# Shaping an antibody against ribosomal protein bS16

A lysine juts from a helix of bS16, a protein of the bacterial small ribosomal subunit, into a cluster of aromatic and acidic antibody side chains. Our binder is an Fv, with heavy (HC) and light (LC) chains each numbered sequentially. Every structure and change in binding here is predicted, not measured.

Target: MVVIRLRRTGSKKKPFYQIVVTEKRNARNGKFIEKVGFFDPILKNKKYFLNRDRILYWKKNGAKLSKRVEKILSF

Starting design: VH: EVKLQESGGGLVQPGGSLKLSCATSGFTFSSYFMYWVRQTPEKRLEWVAYIGPRGDNTYYPDTVKGRFTISRDNAKNTLYLQMSRLKSEDTAMYYCARESDEDALDYWGQGTTVTVSS VL: DIVLTQSPSSLSASLGDTITITCHASQNVVYYLSWYQQKPGNIPKLLIYKASNLHTGVPSRFSGSGSGTGFTLTISSLQPEDIATYYCQQSFGDDSTFGGGTKLEIK

Each mutant is built on and compared with the reference, the best design so far.

## 1. HC S100Q

Let's talk about HC S100Q: it is predicted to hurt binding. In CDR-H3, the Ser100 backbone hydrogen-bonds to target Lys71. The glutamine mutant cannot be placed reliably, so the cause is unclear.

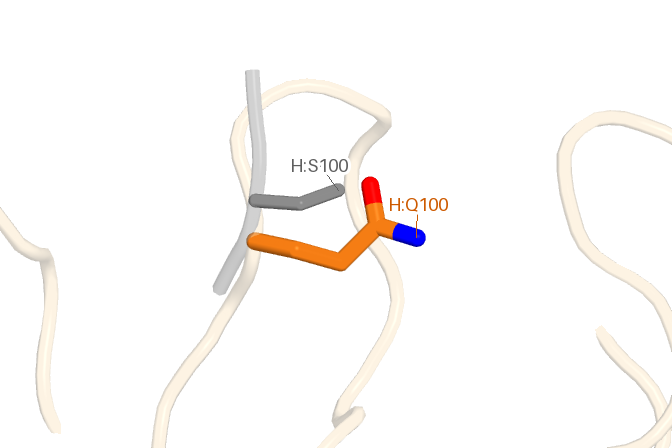
HC S100Q, with the old side chain gray and the new orange; target residues, blue in these close-ups, are too distant to appear. The close-ups each come from a single predicted structure, whose polar contacts are dashed; a bond that most other predictions lack is treated as absent in the text.

## 2. HC N57V, LC N28W, LC S91E

For this mutant, the call is weaker predicted binding. HC Val57 rests against target Glu70 and LC Trp28 against Arg8 and Pro15, where the asparagines only brushed the surface. LC Glu91 keeps serine's backbone bond to target Arg68 and adds a salt bridge to Lys67. These gains do not explain the loss.

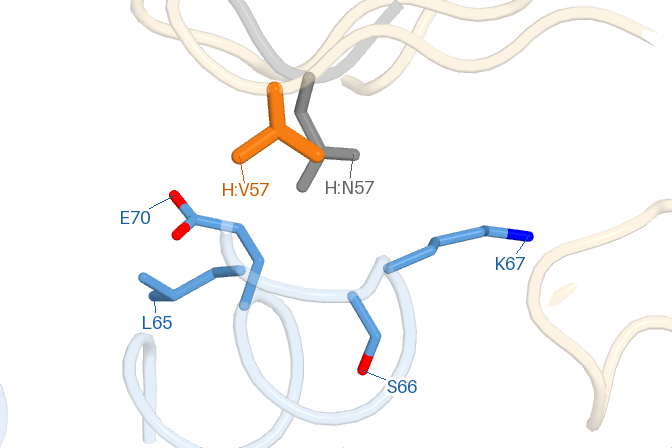
HC N57V with target Leu65, Ser66, Lys67 and Glu70.

## 3. HC E99D

The HC E99D variant shows reduced predicted binding. Glu99 in CDR-H3 pairs with target Lys67 and Lys71, whereas aspartate retains only Lys71. Being one carbon shorter, it probably cannot reach both.

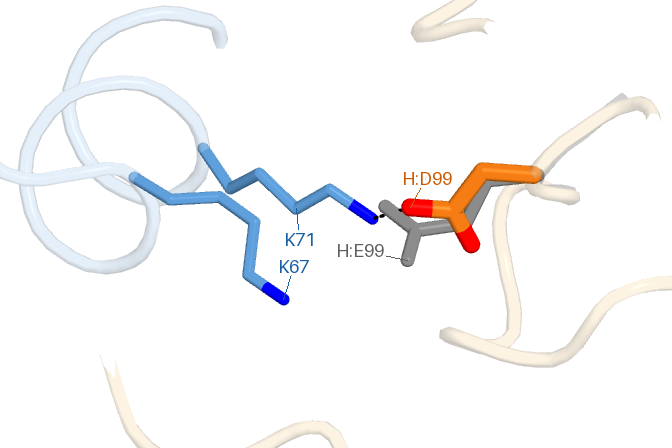
HC E99D with target Lys67 and Lys71.

## 4. HC R54S

HC R54S stabilizes the modelled complex and becomes the reference. Arg54 in CDR-H2 forms a salt bridge with target Glu70 but sits near the positive Lys59. Serine makes no lasting contact, suggesting that relief from repulsion outweighs the lost bridge.

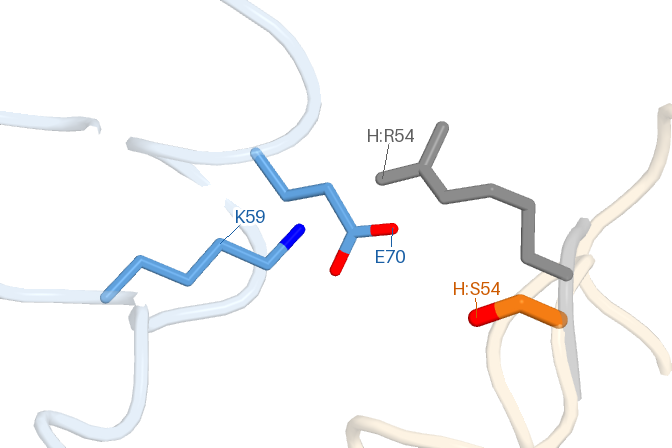
HC R54S with target Lys59 and Glu70.

## 5. HC G52K, HC E102Q, LC S91D

Consider these changes together: they are predicted to hurt binding badly. HC Lys52 reaches target Glu70, which glycine could not, but approaches Lys59. LC Asp91 adds salt bridges to target Lys67 and Arg68, and HC position 102 stays uninvolved. HC Phe33 loses contact with Glu70 and LC Phe92 with Arg68, so the new charge pairs may cost packing.

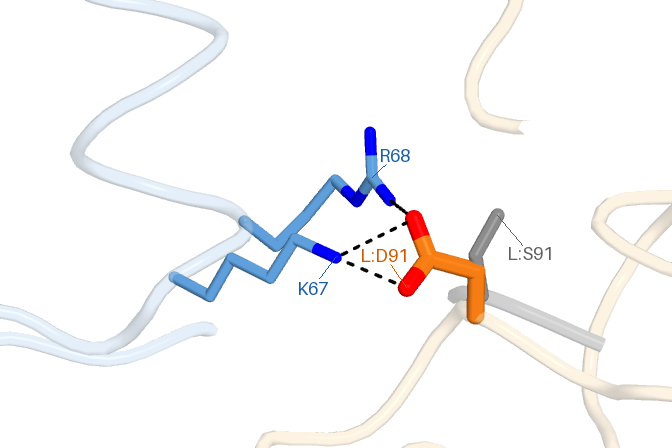
LC S91D with target Lys67 and Arg68.

## 6. HC T58N, LC Y31A, LC F92L, LC D94E

The verdict here is much weaker predicted binding, with no dependable model of the complex. In the reference, CDR-L3 Phe92 lies against target Leu6, Tyr17 and Arg68, and Asp94 bonds to the Lys67 backbone. The HC Thr58 backbone bonds to target Lys64, while LC Tyr31 is peripheral. Disturbing CDR-L3 is a plausible, unproven cause.

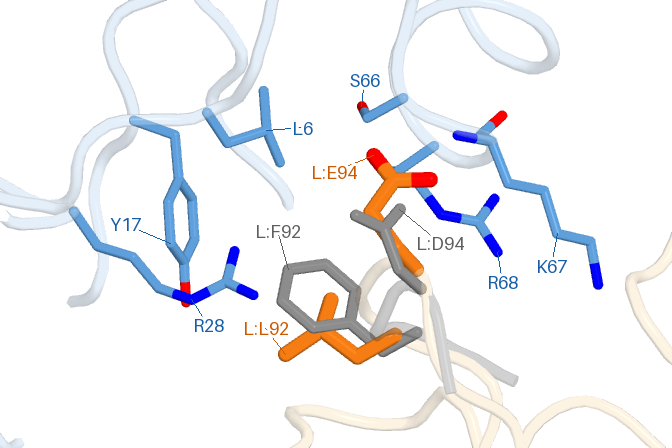
LC D94E and F92L, overlaid on the earlier pose, with target Leu6, Tyr17, Arg28, Ser66, Lys67 and Arg68.

## 7. HC Y35F, HC Y50F, LC Y32L

This variant shows sharply reduced predicted binding. Without its hydroxyl, HC Phe35 loses the hydrogen bond to target Lys67, although HC Phe50 still cradles that lysine. LC Leu32 only grazes target Arg68, which tyrosine lay against. Aromatic faces suit long cationic side chains, so the lost ring may matter alongside the lost bond.

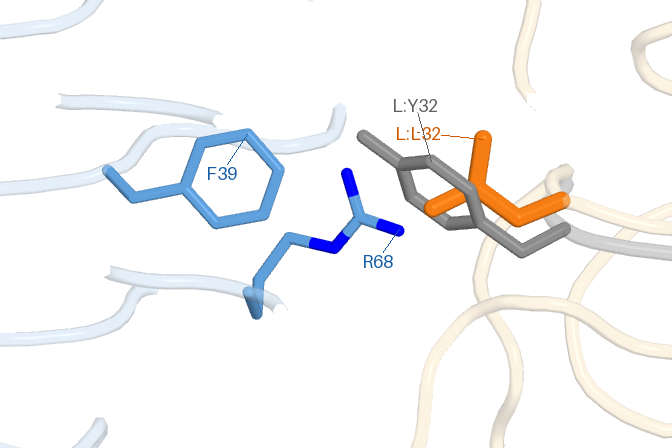
LC Y32L with target Phe39 and Arg68.

## 8. HC F33D, HC Y50W, LC V30F, LC F92I

These changes strongly destabilize the modelled complex, leaving its arrangement uncertain. They remove the HC Phe33 ring from target Lys67, Glu70 and Lys71, and the LC Phe92 ring from Leu6, Tyr17 and Arg68. They also add bulk beside target Lys67 (HC 50) and Pro41 (LC 30). Lost packing or crowding could be responsible.

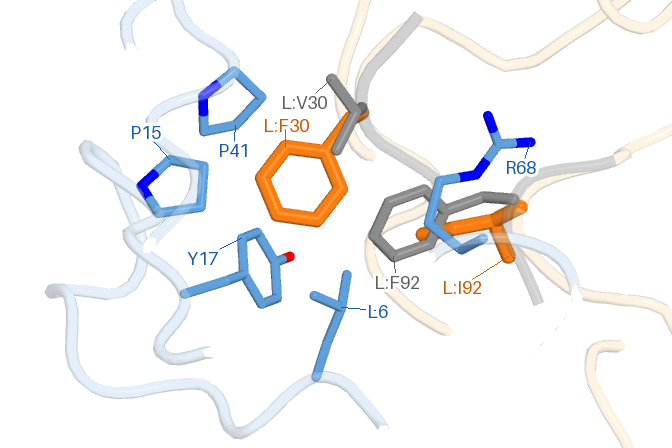
LC F92I and V30F, overlaid on the earlier pose, with target Leu6, Pro15, Tyr17, Pro41 and Arg68.

## 9. HC F33Q, LC Y32E, LC S91E, LC D94E

Now take this set: it is expected to hurt binding severely, and no reliable pose emerges. HC Phe33 and LC Tyr32 lose the rings that meet the target helix, while LC 91 and 94 lengthen beside target Arg68 and Lys67. Extra negative charge apparently cannot compensate.

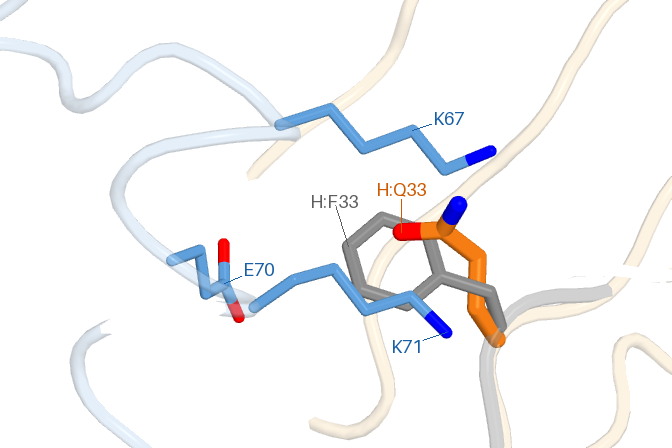
HC F33Q, overlaid on the earlier pose, with target Lys67, Glu70 and Lys71.

## 10. LC G93E

For LC G93E, predicted binding is about unchanged, and the reference stays. Where the CDR-L3 glycine made no stable contact, glutamate pairs with target Arg28 and hydrogen-bonds to Ser66. The cost of taking a charge out of water may offset these gains.

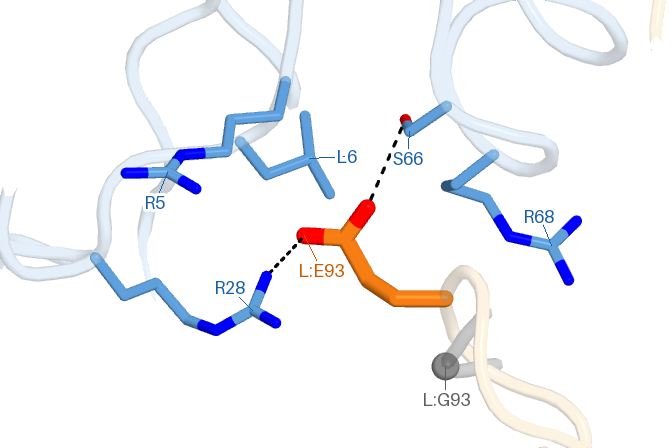
LC G93E with target Arg5, Leu6, Arg28, Ser66 and Arg68.

## 11. HC F33N, HC Y35W, LC Y31W, LC F92E

This variant shows greatly reduced predicted binding and no trustworthy pose. Polar groups replace the HC Phe33 and LC Phe92 rings, while tryptophans replace HC Tyr35, a partner of target Lys67, and the peripheral LC Tyr31. Lost aromatic packing is again a suspect.

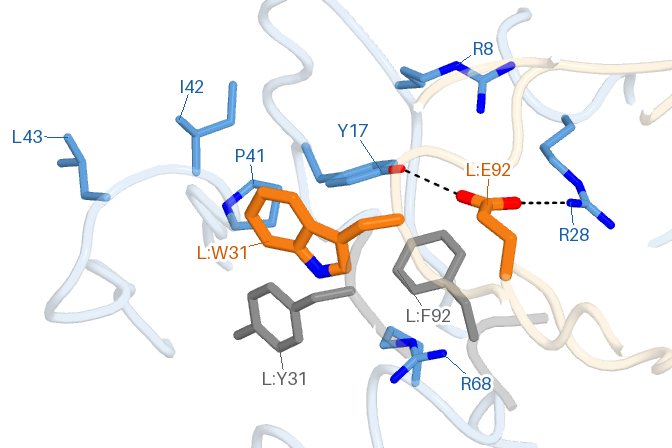
LC F92E and Y31W with target Arg8, Tyr17, Arg28, Pro41, Ile42, Leu43 and Arg68.

## 12. LC S91D

On its own, LC S91D destabilizes the modelled complex. Aspartate keeps the backbone bond to target Arg68 and adds salt bridges to Lys67 and Arg68, but neighboring LC Phe92 loses its Arg68 contact. In this setting, the charge pairs seem not to repay the disturbance.

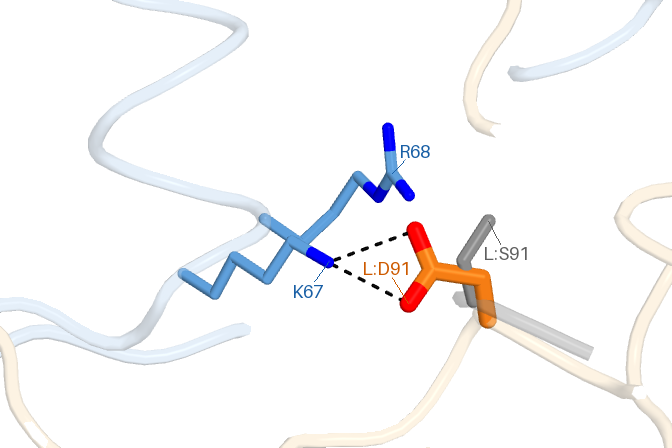
LC S91D with target Lys67 and Arg68.

## 13. LC Y31P

Let's talk about LC Y31P: it is predicted to hurt binding. Tyrosine skims target Pro41 and Lys46, whereas proline settles against Pro41 and Ile42. However, LC Val30 leaves Pro41 and LC Phe92 leaves Arg68, perhaps because the rigid proline reshapes CDR-L1.

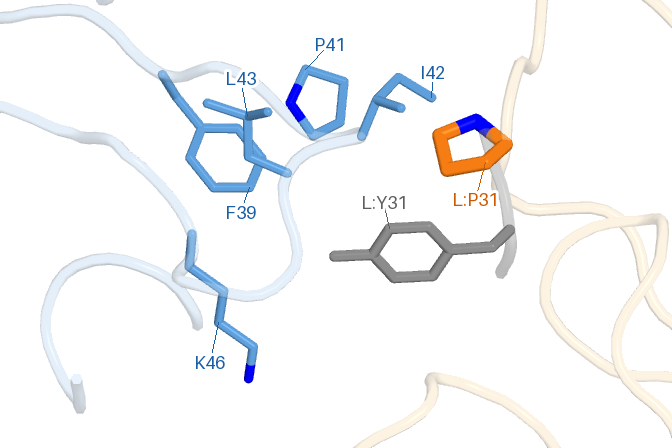
LC Y31P with target Phe39, Pro41, Ile42, Leu43 and Lys46.

## 14. HC N57D, LC Y31W, LC Y32P, LC F92I

The call for these changes is far weaker predicted binding, without a credible pose. HC Asn57 bonds to target Glu70 and the Leu65 backbone in the reference, and aspartate could repel Glu70. LC 32 and 92 both lose rings that flank target Arg68, while peripheral LC 31 grows. The effects cannot be separated.

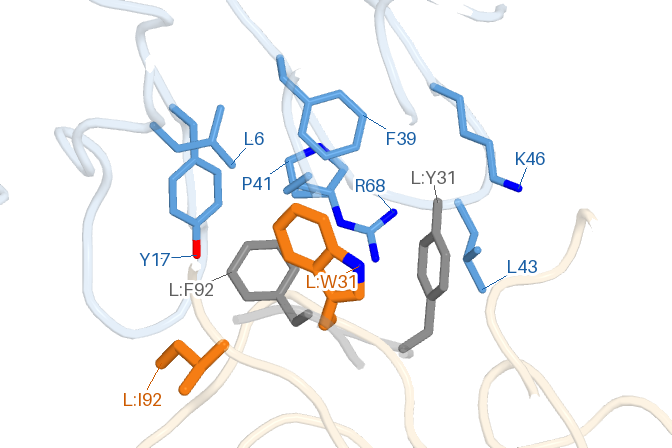
LC Y31W and F92I, overlaid on the earlier pose, with target Leu6, Tyr17, Phe39, Pro41, Leu43, Lys46 and Arg68.

## 15. HC F33W, HC G52K, LC G93E

This variant shows improved predicted binding and becomes the reference. HC Trp33 covers target Lys67, Glu70 and Lys71 as phenylalanine did, with a broader ring. Replacing uninvolved glycines, HC Lys52 pairs with target Glu70 despite nearby Lys59, and LC Glu93 bonds to Ser66 and the Leu6 backbone. G93E alone was neutral and G52K appeared in a poor mutant, so credit belongs to the combination.

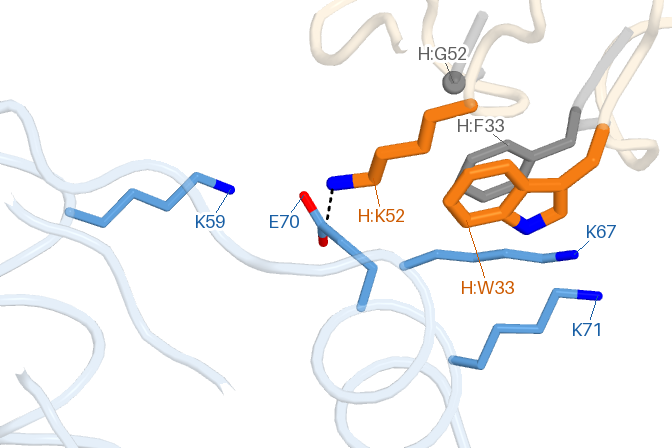
HC F33W and G52K with target Lys59, Lys67, Glu70 and Lys71.

## 16. HC K52R

HC K52R destabilizes the modelled complex. Like lysine, arginine lies against target Glu70, forms a salt bridge with it and sits near Lys59. The contacts leave the difference unexplained.

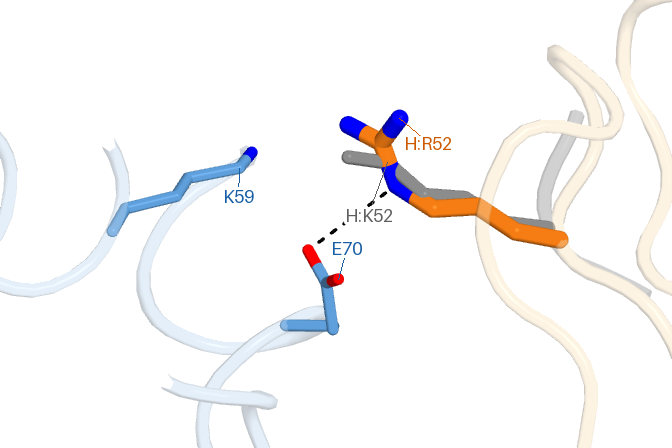
HC K52R with target Lys59 and Glu70.

## 17. HC Y59F, HC D101K, LC Y31P, LC S91D

Consider this combination: it is predicted to help binding and becomes the reference. HC Phe59 keeps tyrosine's packing against target Lys64, Ser66 and Lys67, but loses its bond to the Leu65 backbone. HC 101 makes no lasting contact either way. LC Pro31 gives up a bond to the target Pro41 backbone, while LC Asp91 adds salt bridges to Lys67 and Arg68. Both LC changes scored worse alone on an earlier reference, so context seems to matter.

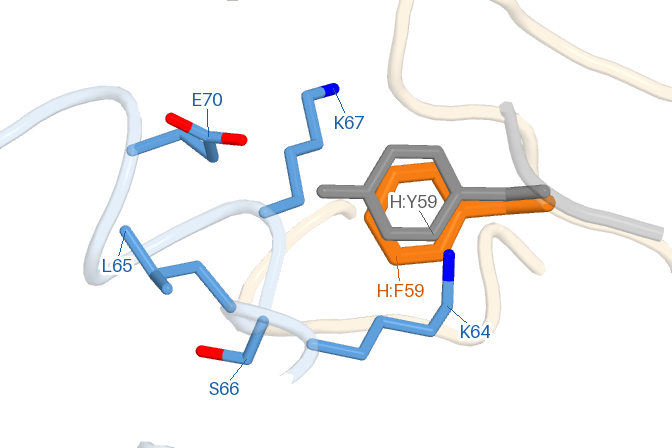
HC Y59F with target Lys64, Leu65, Ser66, Lys67 and Glu70.

## What the target asks of a binder

The best design is mutant 17, carrying HC F33W, G52K, R54S, Y59F and D101K with LC Y31P, S91D and G93E. Its interface is confidently modelled, and its predicted binding is far better than at the start.

Final design: VH: EVKLQESGGGLVQPGGSLKLSCATSGFTFSSYWMYWVRQTPEKRLEWVAYIKPSGDNTFYPDTVKGRFTISRDNAKNTLYLQMSRLKSEDTAMYYCARESKEDALDYWGQGTTVTVSS VL: DIVLTQSPSSLSASLGDTITITCHASQNVVPYLSWYQQKPGNIPKLLIYKASNLHTGVPSRFSGSGSGTGFTLTISSLQPEDIATYYCQQDFEDDSTFGGGTKLEIK

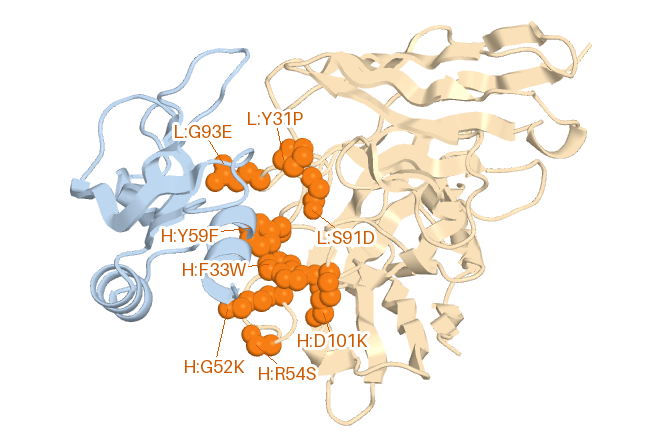
The final complex, with the target pale blue, the binder pale orange and changed side chains as orange spheres.

The predictions favor surrounding the target's Lys67, Arg68 and Lys71 with aromatic rings and well-placed acids. Rings sit at HC 33, 50 and 59 and LC 32, with HC Tyr35 bonding to Lys67 and LC Phe92 covering target Leu6 and Tyr17. HC Glu99 and Asp103 supply charge pairs, and LC Asp94 holds the Lys67 backbone. Acids at LC 91 and 93 appear in improved designs only alongside other changes.

Near target Glu70 and Lys59, the models prefer lysine to arginine at HC 52, and serine to arginine at HC 54. They disfavor shortening HC Glu99, glutamine at HC 100, and combinations that strip rings from HC 33, LC 32 or LC 92. An added salt bridge is not, by itself, a sign of better predicted binding.